Reshaping a nanobody against CbpM

A histidine sits on one helix of the site, with an aspartate a turn before it and two arginines following in successive turns. Nearby are nonpolar side chains and a row of glutamates. This surface belongs to the chaperone modulatory protein CbpM from Alphaproteobacteria, and the binder was a nanobody.

Target sequence: MTDRYTEDQAVAAIARLTRTRITAFVEAEVVTPERSETGYMFRQIDLARMELLCELCEEFGLADDALGVVIGLIDQMHGLRGELRAVLAAIENEPAEVRARIAFALRAARNS

Starting nanobody: EVQLLESGGGLVQPGGSLRLSCAASGRLRIVIGQAWFRQAPGKERELVSEIDLYYDTYYADSVKGRFTISRDNSKNTLYLQMNSLKPEDTAVYYCNANAFRDYRLREYWGQGTLVTVSS

Folding the sequences together gives this model.
Amino acid sequence: MTDRYTEDQAVAAIARLTRTRITAFVEAEVVTPERSETGYMFRQIDLARMELLCELCEEFGLADDALGVVIGLIDQMHGLRGELRAVLAAIENEPAEVRARIAFALRAARNS
Amino acid sequence: EVQLLESGGGLVQPGGSLRLSCAASGRLRIVIGQAWFRQAPGKERELVSEIDLYYDTYYADSVKGRFTISRDNSKNTLYLQMNSLKPEDTAVYYCNANAFRDYRLREYWGQGTLVTVSS
């Protein structure tokens, strides 16, 4: 149920979001929602992006081109954090002595 | 000054449930991440759960399947649903947020709420 949202639901959930802002975000290609016969359908990640975009506009007054660069960098950071968490989860499945060796090596590398 | 205020702690029997809430005294903008930490007597503070800016969630192994972190955007409130509580979950639980204020990334901590699980 909660994996797709309409425009009305998105505007209701995000205080600073308007239909005008949705149109601007889609035209600038900073959000790429699914199109249906009745309009745009948004995933939860699209809602999170639009909320962040609204906050960036409000706090920093970013122009559309700067907004695209900033959100792109945030997407890359989020992707890298996800990959790191996957690596850490895989390490958790290893025996304790392997985990201890990895932890020691990581501490040594970060201190250098 | 924005302050985080936890609530919902208390005394509960093993197997019971509690829901912790964390509300900010003012509006946090551009929230990068929010988390729950806990500190048991004589132990170091440890990460319990985290929710990031894209709503991906992360849990310590000791609480996976029993605890659920969530955020209510309309109330700007972070929650931790704690089910199947064990005596080992006894700790002071702290709310943590990383958000931008005045063009700087700032870390905010609550004062904590005590959870006691005893038979």
């Amino acid at each position: 149920m909660t994996d797709r949202y309409t425009e009305d639901q998105a505007v209701a959930a995000i205080a600073r979001l308007t239909r005008t802002r949705i149109t601007a975000f889609v035209e600038a290609e900073v959000v790429t929602p699914e199109r249906s016969e009745t309009g745009y359908m948004f995933r939860q990640i699209d809602l999170a992006r639009m909320e962040l975009l609204c906050e960036l506009c409000e706090e920093f007054g970013l122009a559309d081109d700067a907004l695209g660069v900033v959100i792109g960098l945030i997407d890359q950071m989020h992707g890298l954090r996800g990959e790191l968490r996957a690596v850490l989860a895989a390490i958790e499945n290893e025996p304790a002595e392997v985990r201890a060796r990895i932890a020691f090596a990581l501490r040594a590398a970060r201190n250098s | 000054e924005v302050q985080l205020l936890e609530s919902g702690g208390g005394l509960v029997q093993p197997g019971g449930s509690l829901r912790l809430s964390c509300a900010a005294s003012g509006r946090l903008r551009i929230v990068i991440g929010q988390a729950w930490f806990r500190q048991a007597p004589g132990k170091e503070r440890e990460l319990v759960s985290e929710i990031d800016l894209y709503y991906d969630t992360y849990y310590a192994d000791s609480v996976k399947g029993r605890f659920t972190i969530s955020r209510d955007n309309s109330k700007n409130t972070l929650y931790l649903q704690m089910n199947s509580l064990k005596p080992e979950d006894t700790a002071v639980y702290y709310c943590n947020a990383n958000a931008f204020r005045d063009y700087r990334l700032r870390e905010y901590w609550g004062q904590g709420t005590l959870v006691t699980v005893s038979s």

All structures and shifts in binding here came from prediction, not experiment. Residues are numbered sequentially along each chain, not by an antibody scheme. Every change was made to the current lead, meaning the best nanobody so far.

The first design was R29H/Y54E/Y55V. In CDR1, Arg29 had formed a salt bridge with target Glu59. In CDR2, Tyr54 had rested against target Arg49 and His78 and hydrogen-bonded to Asp75, while Tyr55 touched target Ala48. The set was predicted to be harmful. No reliable binding pose emerged, so any reason is a guess, but a glutamate beside target Asp75 may have been repelled.

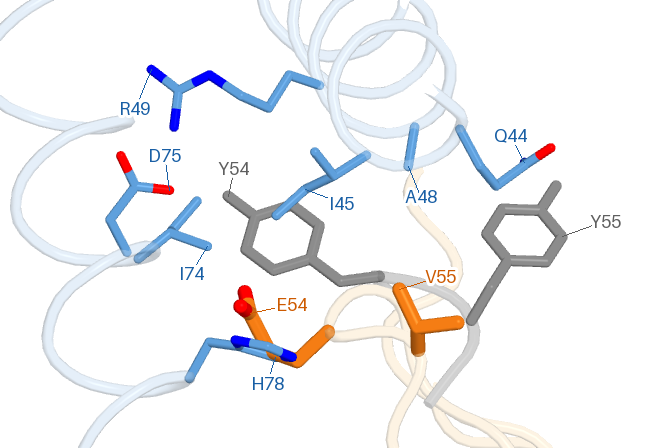
Y54E/Y55V laid onto the earlier pose near target Ala48, Arg49, Asp75 and His78, with old side chains gray, new ones orange and target residues blue. Each close-up shows one of several predicted models, with close polar atoms joined by dashes; the description keeps to bonds found in a majority of the models.

Y58H altered the CDR2 tyrosine that lay against target Arg85. It was predicted to be harmless, with no clear gain, and was not kept. Histidine met the same arginine, suggesting that a smaller flat ring could do this job.

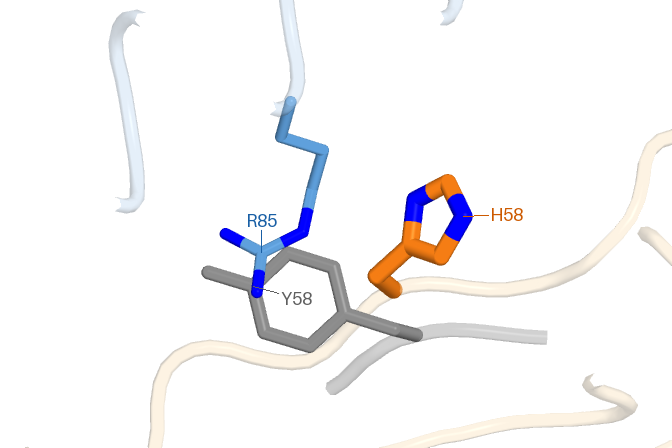
Y58H beside target Arg85.

Y54I/Y55F/Y103F removed three hydroxyls. Besides the CDR2 tyrosines facing target Asp75 and Ala48, it replaced Tyr103 in CDR3, which had touched target Phe60 and hydrogen-bonded to the backbone of Glu59. The calculation disfavored it and could not place the nanobody with confidence. Lost hydrogen bonds are a plausible cause, since none of the new side chains can donate one.

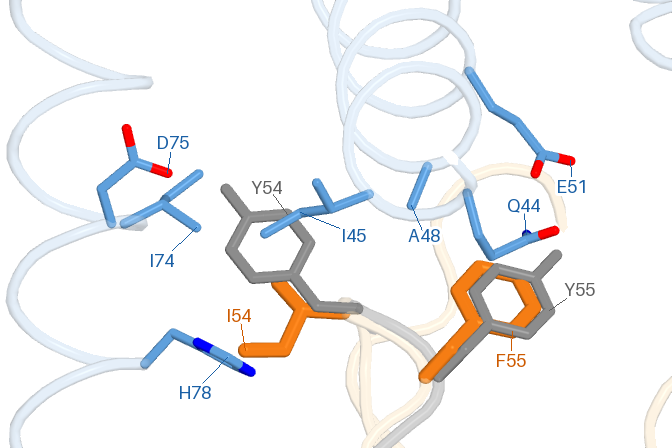
Y54I/Y55F overlaid on the earlier pose, near target Ala48, Glu51, Asp75 and His78.

R29K/E50S/Y103N changed Arg29 and Tyr103, both partners of target Glu59, along with Glu50 in CDR2, which had formed salt bridges with target Arg81 and Arg85. This combination was predicted to be harmful, and its pose was uncertain. Lysine preserved a positive charge, but serine gave up a negative one and asparagine gave up a ring; any of the three could have mattered.

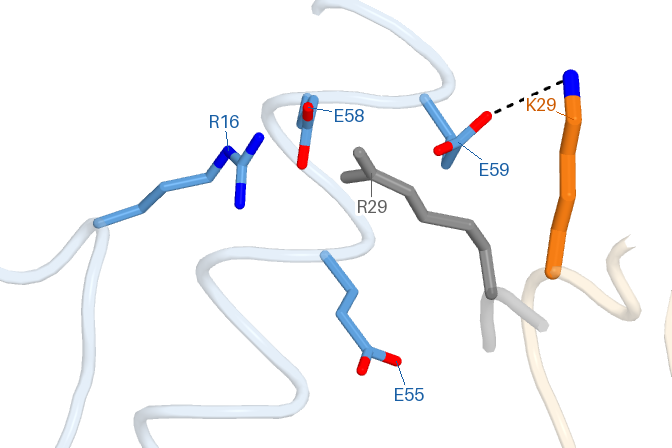
R29K near target Arg16, Glu55, Glu58 and Glu59.

Next came I30Y/D56Y/Y58W. Ile30 in CDR1 had nestled among target Glu55, Leu56, Glu59 and Phe60, with its backbone hydrogen-bonded to Glu55. In CDR2, Asp56 had hydrogen-bonded to target His78, and Tyr58 lay on target Arg85. The design was disfavored by the calculation. It gave no dependable structure, but all three side chains grew, so crowding is one possibility.

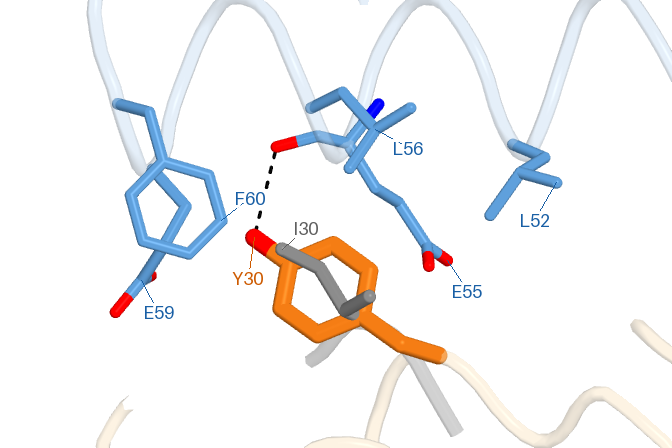
I30Y among target Leu52, Glu55, Leu56, Glu59 and Phe60.

L53F/Y58D/Y103E replaced the CDR2 leucine touching target Ile74 and the tyrosines against target Arg85 and Phe60. It was predicted to be harmful, with no settled pose. Aspartate might seem a natural partner for arginine, but it lacks a ring's broad packing surface. The new Glu103 may also have been repelled by target Glu59.

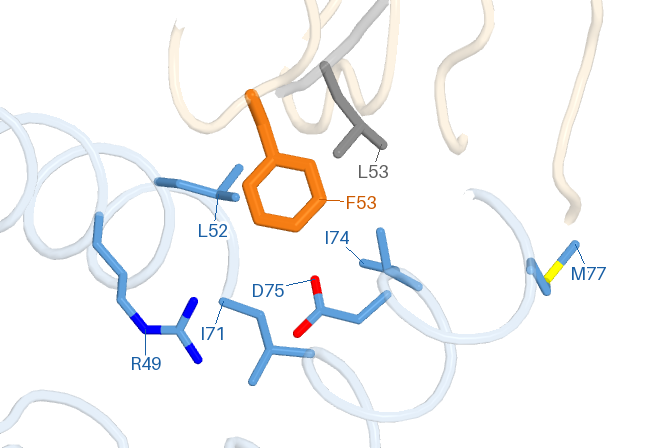
L53F near target Leu52, Ile71, Ile74 and Met77.

Y55M exchanged only the tyrosine on target Ala48. The calculation disfavored it, and the binding geometry became uncertain. Because this change stood alone, it points to something tyrosine supplied that flexible methionine could not, perhaps a rigid ring or a hydroxyl near target Glu51.

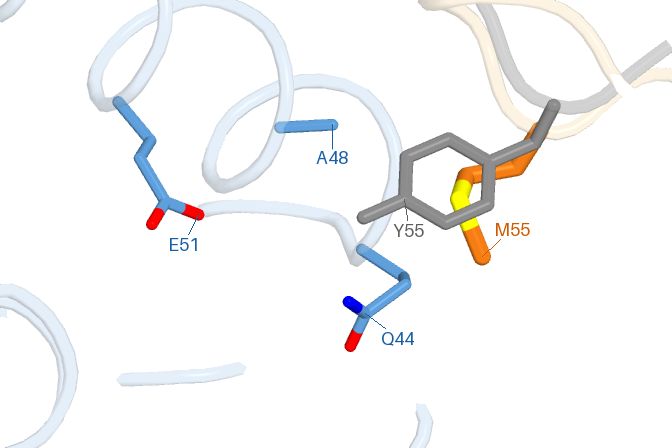
Y55M beside target Gln44, Ala48 and Glu51.

In L53F/Y54W/Y103R, the outgoing residues were Leu53 on target Ile74, Tyr54 at target Arg49, Asp75 and His78, and Tyr103 at target Glu59 and Phe60. The predicted effect was harmful. New contacts could not be read reliably, though two enlarged neighbors in CDR2 may have been too much to fit against the helices.

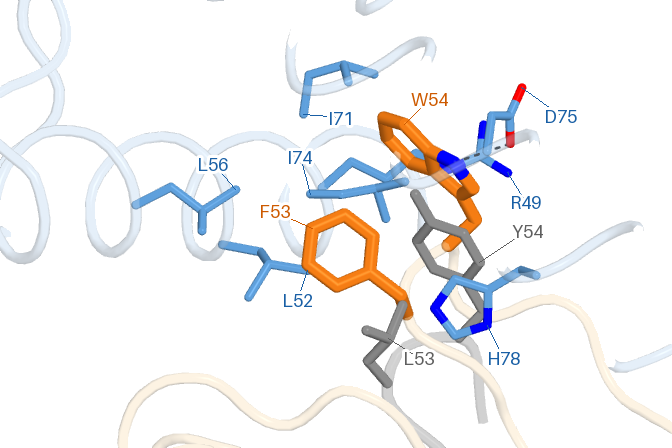
L53F/Y54W near target Arg49, Leu52, Ile74, Asp75 and His78.

G33W put tryptophan in place of a CDR1 glycine that had no consistent contact with the target. It was predicted to be harmless but no better, so the starting nanobody remained the current lead. The indole lay against target Met77 and Arg81. Binder Asp52 and Leu53 gained packing against target His78, while binder Asp56 lost its hydrogen bond to it, so gains and losses may have cancelled.

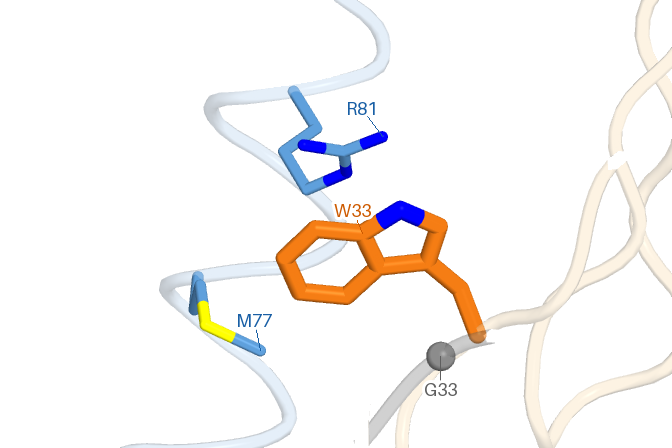
G33W beside target Met77 and Arg81.

I30V trimmed one carbon from the isoleucine among target Glu55, Leu56, Glu59 and Phe60. The calculation was indifferent, and the change was not carried forward. Valine kept the backbone hydrogen bond and the packing on target Glu55 and Leu56, but no longer reached Glu59 or Phe60. That extra reach apparently mattered little.

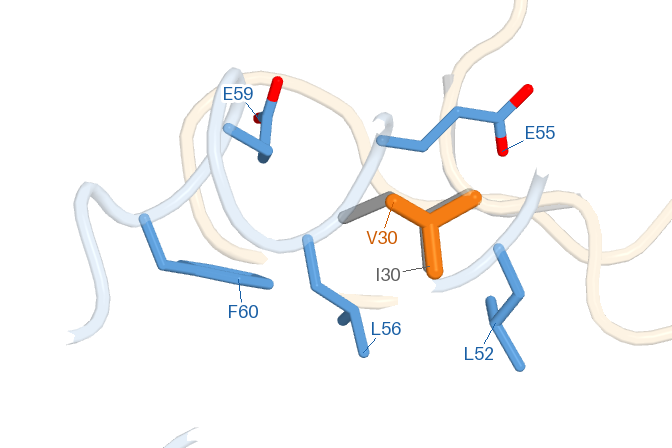
I30V among target Glu55, Leu56, Glu59 and Phe60.

V31W/E50D/Y58H involved a CDR1 valine that only grazed target Glu55, the glutamate bridging target Arg81 and Arg85, and the tyrosine on Arg85. It was disfavored by the calculation and yielded no trustworthy pose. Since Y58H alone had been neutral, suspicion falls on the bulky tryptophan or on an aspartate too short to reach both arginines.

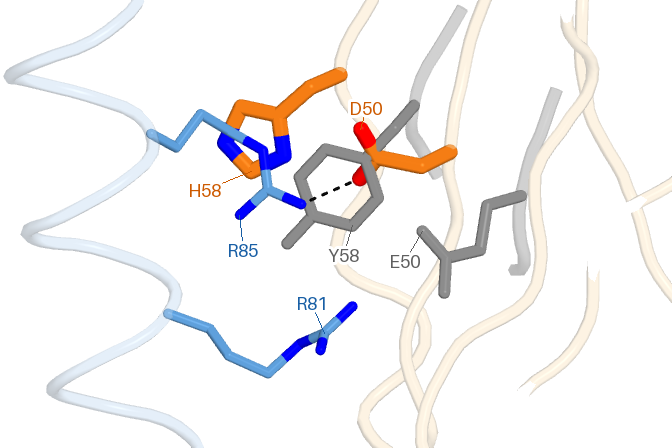
E50D/Y58H near target Arg81 and Arg85.

L53V shortened the CDR2 leucine that rested on target Ile74. It was predicted to be helpful, and this design became the current lead. Valine sat against target Leu52 instead. Trading one nonpolar partner for another does not by itself explain the gain, though a compact, beta-branched side chain may have seated the loop more comfortably.

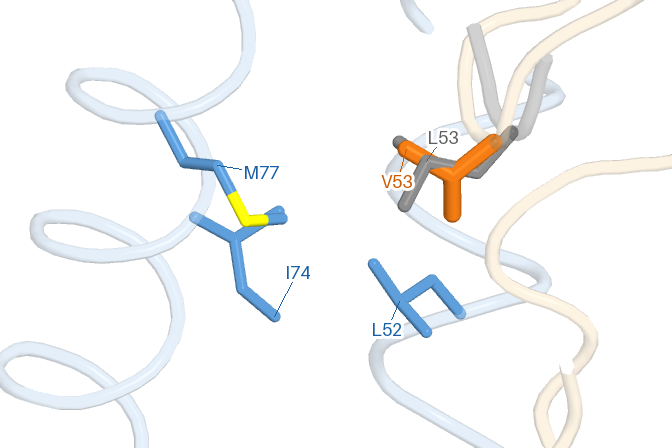
L53V near target Leu52, Ile74 and Met77.

On that background came I30V/I32M/Y58F. Ile30 had occupied the patch around target Leu56, Ile32 in CDR1 had just brushed target Met77, and Tyr58 lay on target Arg85. The calculation favored the set, and all three joined Val53 in the current lead. Val30 kept its backbone hydrogen bond and touched target Glu55, Leu56 and Glu59. Met32 lightly met target Leu52 and Ile74, and Phe58 stayed on target Arg85, suggesting that the hydroxyl was dispensable. These modest shifts do not reveal which change helped.

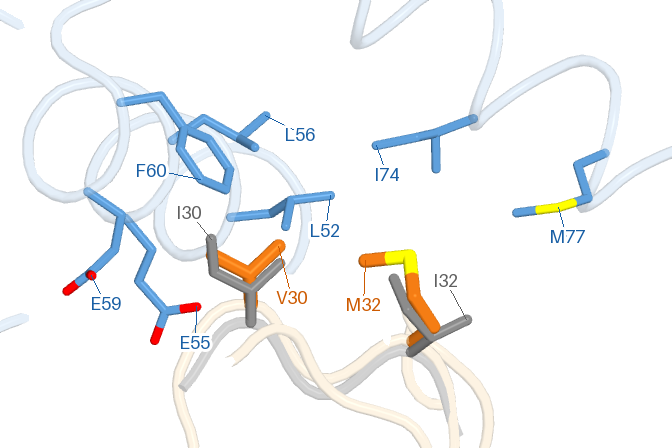
I30V/I32M near target Leu52, Glu55, Leu56, Glu59, Ile74 and Met77.

V53Y/F100Y/Y103L changed the valine on target Leu52 and the two CDR3 rings, Phe100 and Tyr103, that leaned on target Phe60. It was predicted to be very harmful, leaving no convincing pose. Tyrosine may have overfilled position 53, consistent with the earlier designs carrying phenylalanine there, although disturbing the aromatic cluster could matter as much.

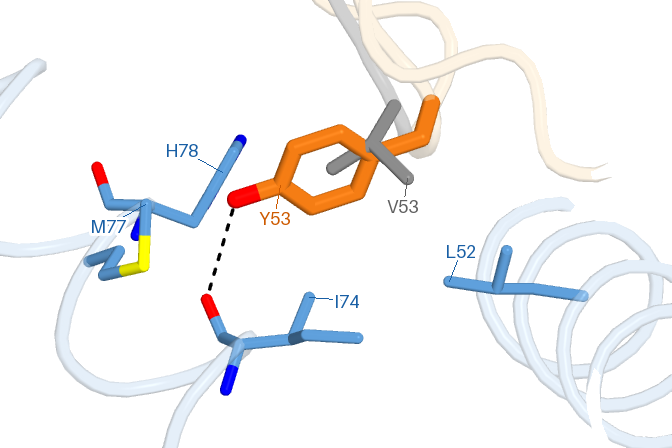
V53Y near target Leu52, Ile74, Met77 and His78.

G33W/D52E/R106V spanned all three loops. Asp52 in CDR2 had hydrogen-bonded to target His78, while neither Gly33 nor CDR3's Arg106 had a lasting target contact. The design was favored by the calculation and became the current lead. Trp33 covered target Met77 and Arg81, and Glu52 lay along target His78 and formed salt bridges with Arg81 and Arg85. Val106 made no steady contact.

Elsewhere, binder Met32 settled onto target Met77, Val53 reached target His78, and Tyr54 gained target Ala48 while losing Ile74. The longer acid reaching the arginine pair is an attractive explanation, particularly as G33W alone had been neutral. However, that was in a different background, and neither D52E nor R106V was tested separately.

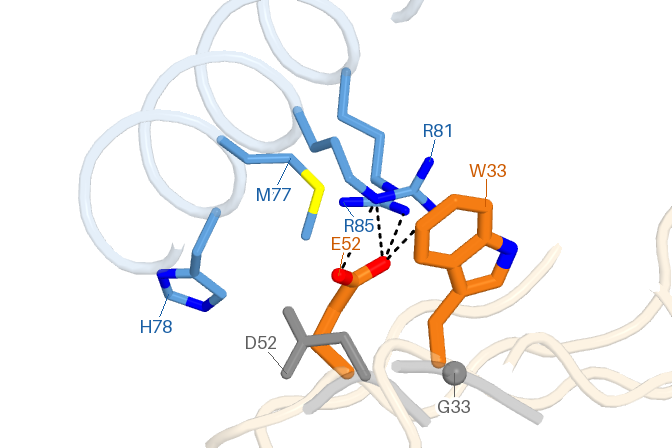
G33W/D52E beside target Met77, His78, Arg81 and Arg85.

V30W/E50G/Y54R replaced the valine on target Glu55, Leu56 and Glu59, a glutamate paired with both target arginines, and Tyr54. That tyrosine by now touched target Ile45, Ala48, Arg49, Leu52 and His78 and still hydrogen-bonded to Asp75. The calculation strongly disfavored the design and found no reliable placement. Glycine could not keep the salt bridges, tryptophan may have been too large, and the new arginine may have been repelled by target Arg49.

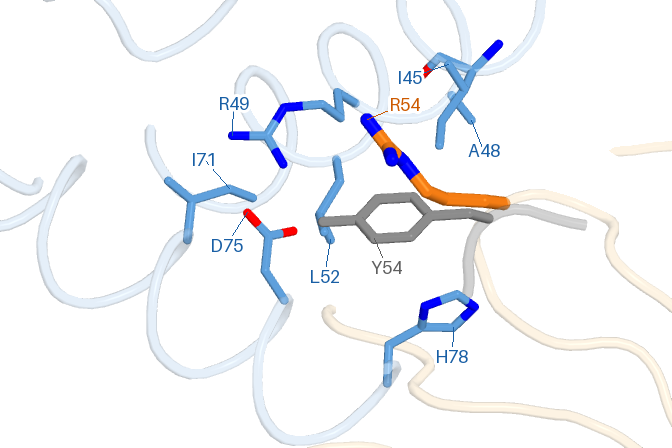
Y54R laid onto the earlier pose among target Ile45, Ala48, Arg49, Leu52, Asp75 and His78.

The best design overall carried I30V/I32M/G33W/D52E/L53V/Y58F/R106V. It was predicted to be far better than the start, with a confidently modelled interface.

Final nanobody: EVQLLESGGGLVQPGGSLRLSCAASGRLRVVMWQAWFRQAPGKERELVSEIEVYYDTFYADSVKGRFTISRDNSKNTLYLQMNSLKPEDTAVYYCNANAFRDYRLVEYWGQGTLVTVSS

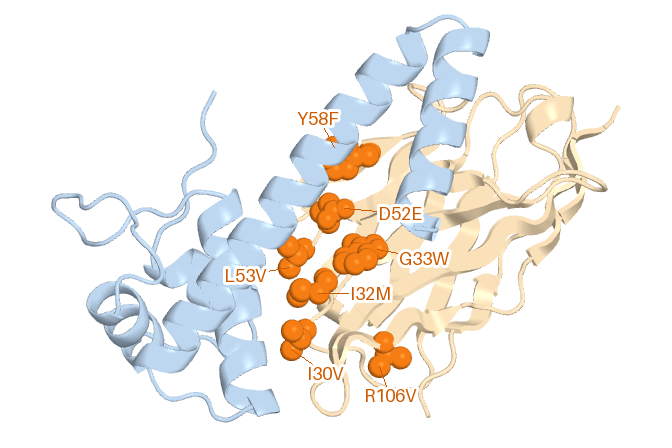
The whole final complex, with the target pale blue, the binder pale orange and side chains that differ from the start as orange spheres.

For this target, the predictions favored matching charge at both ends of the site: binder Glu50 and Glu52 facing target Arg81 and Arg85, and binder Arg29 facing target Glu59. CDR2 carried much of the interface. Its Tyr54 and Tyr55 combined ring packing with hydrogen bonds to target Asp75 and Glu51 respectively, and its residues 52, 53, 54 and 56 gathered around target His78.

The preferred nonpolar side chains were valine at binder position 53, valine or isoleucine at 30, and a flat ring at 58 against target Arg85. The best model also placed binder Met32 and Trp33 over target Met77, and Phe100 and Tyr103 on target Phe60.

The clearest predicted warning was against methionine in place of binder Tyr55. Designs that put aromatic bulk at 30 or 53, shortened Glu50, or replaced Tyr54 or Tyr103 were also consistently disfavored, but those changes always came with others, so each is a caution rather than an isolated effect.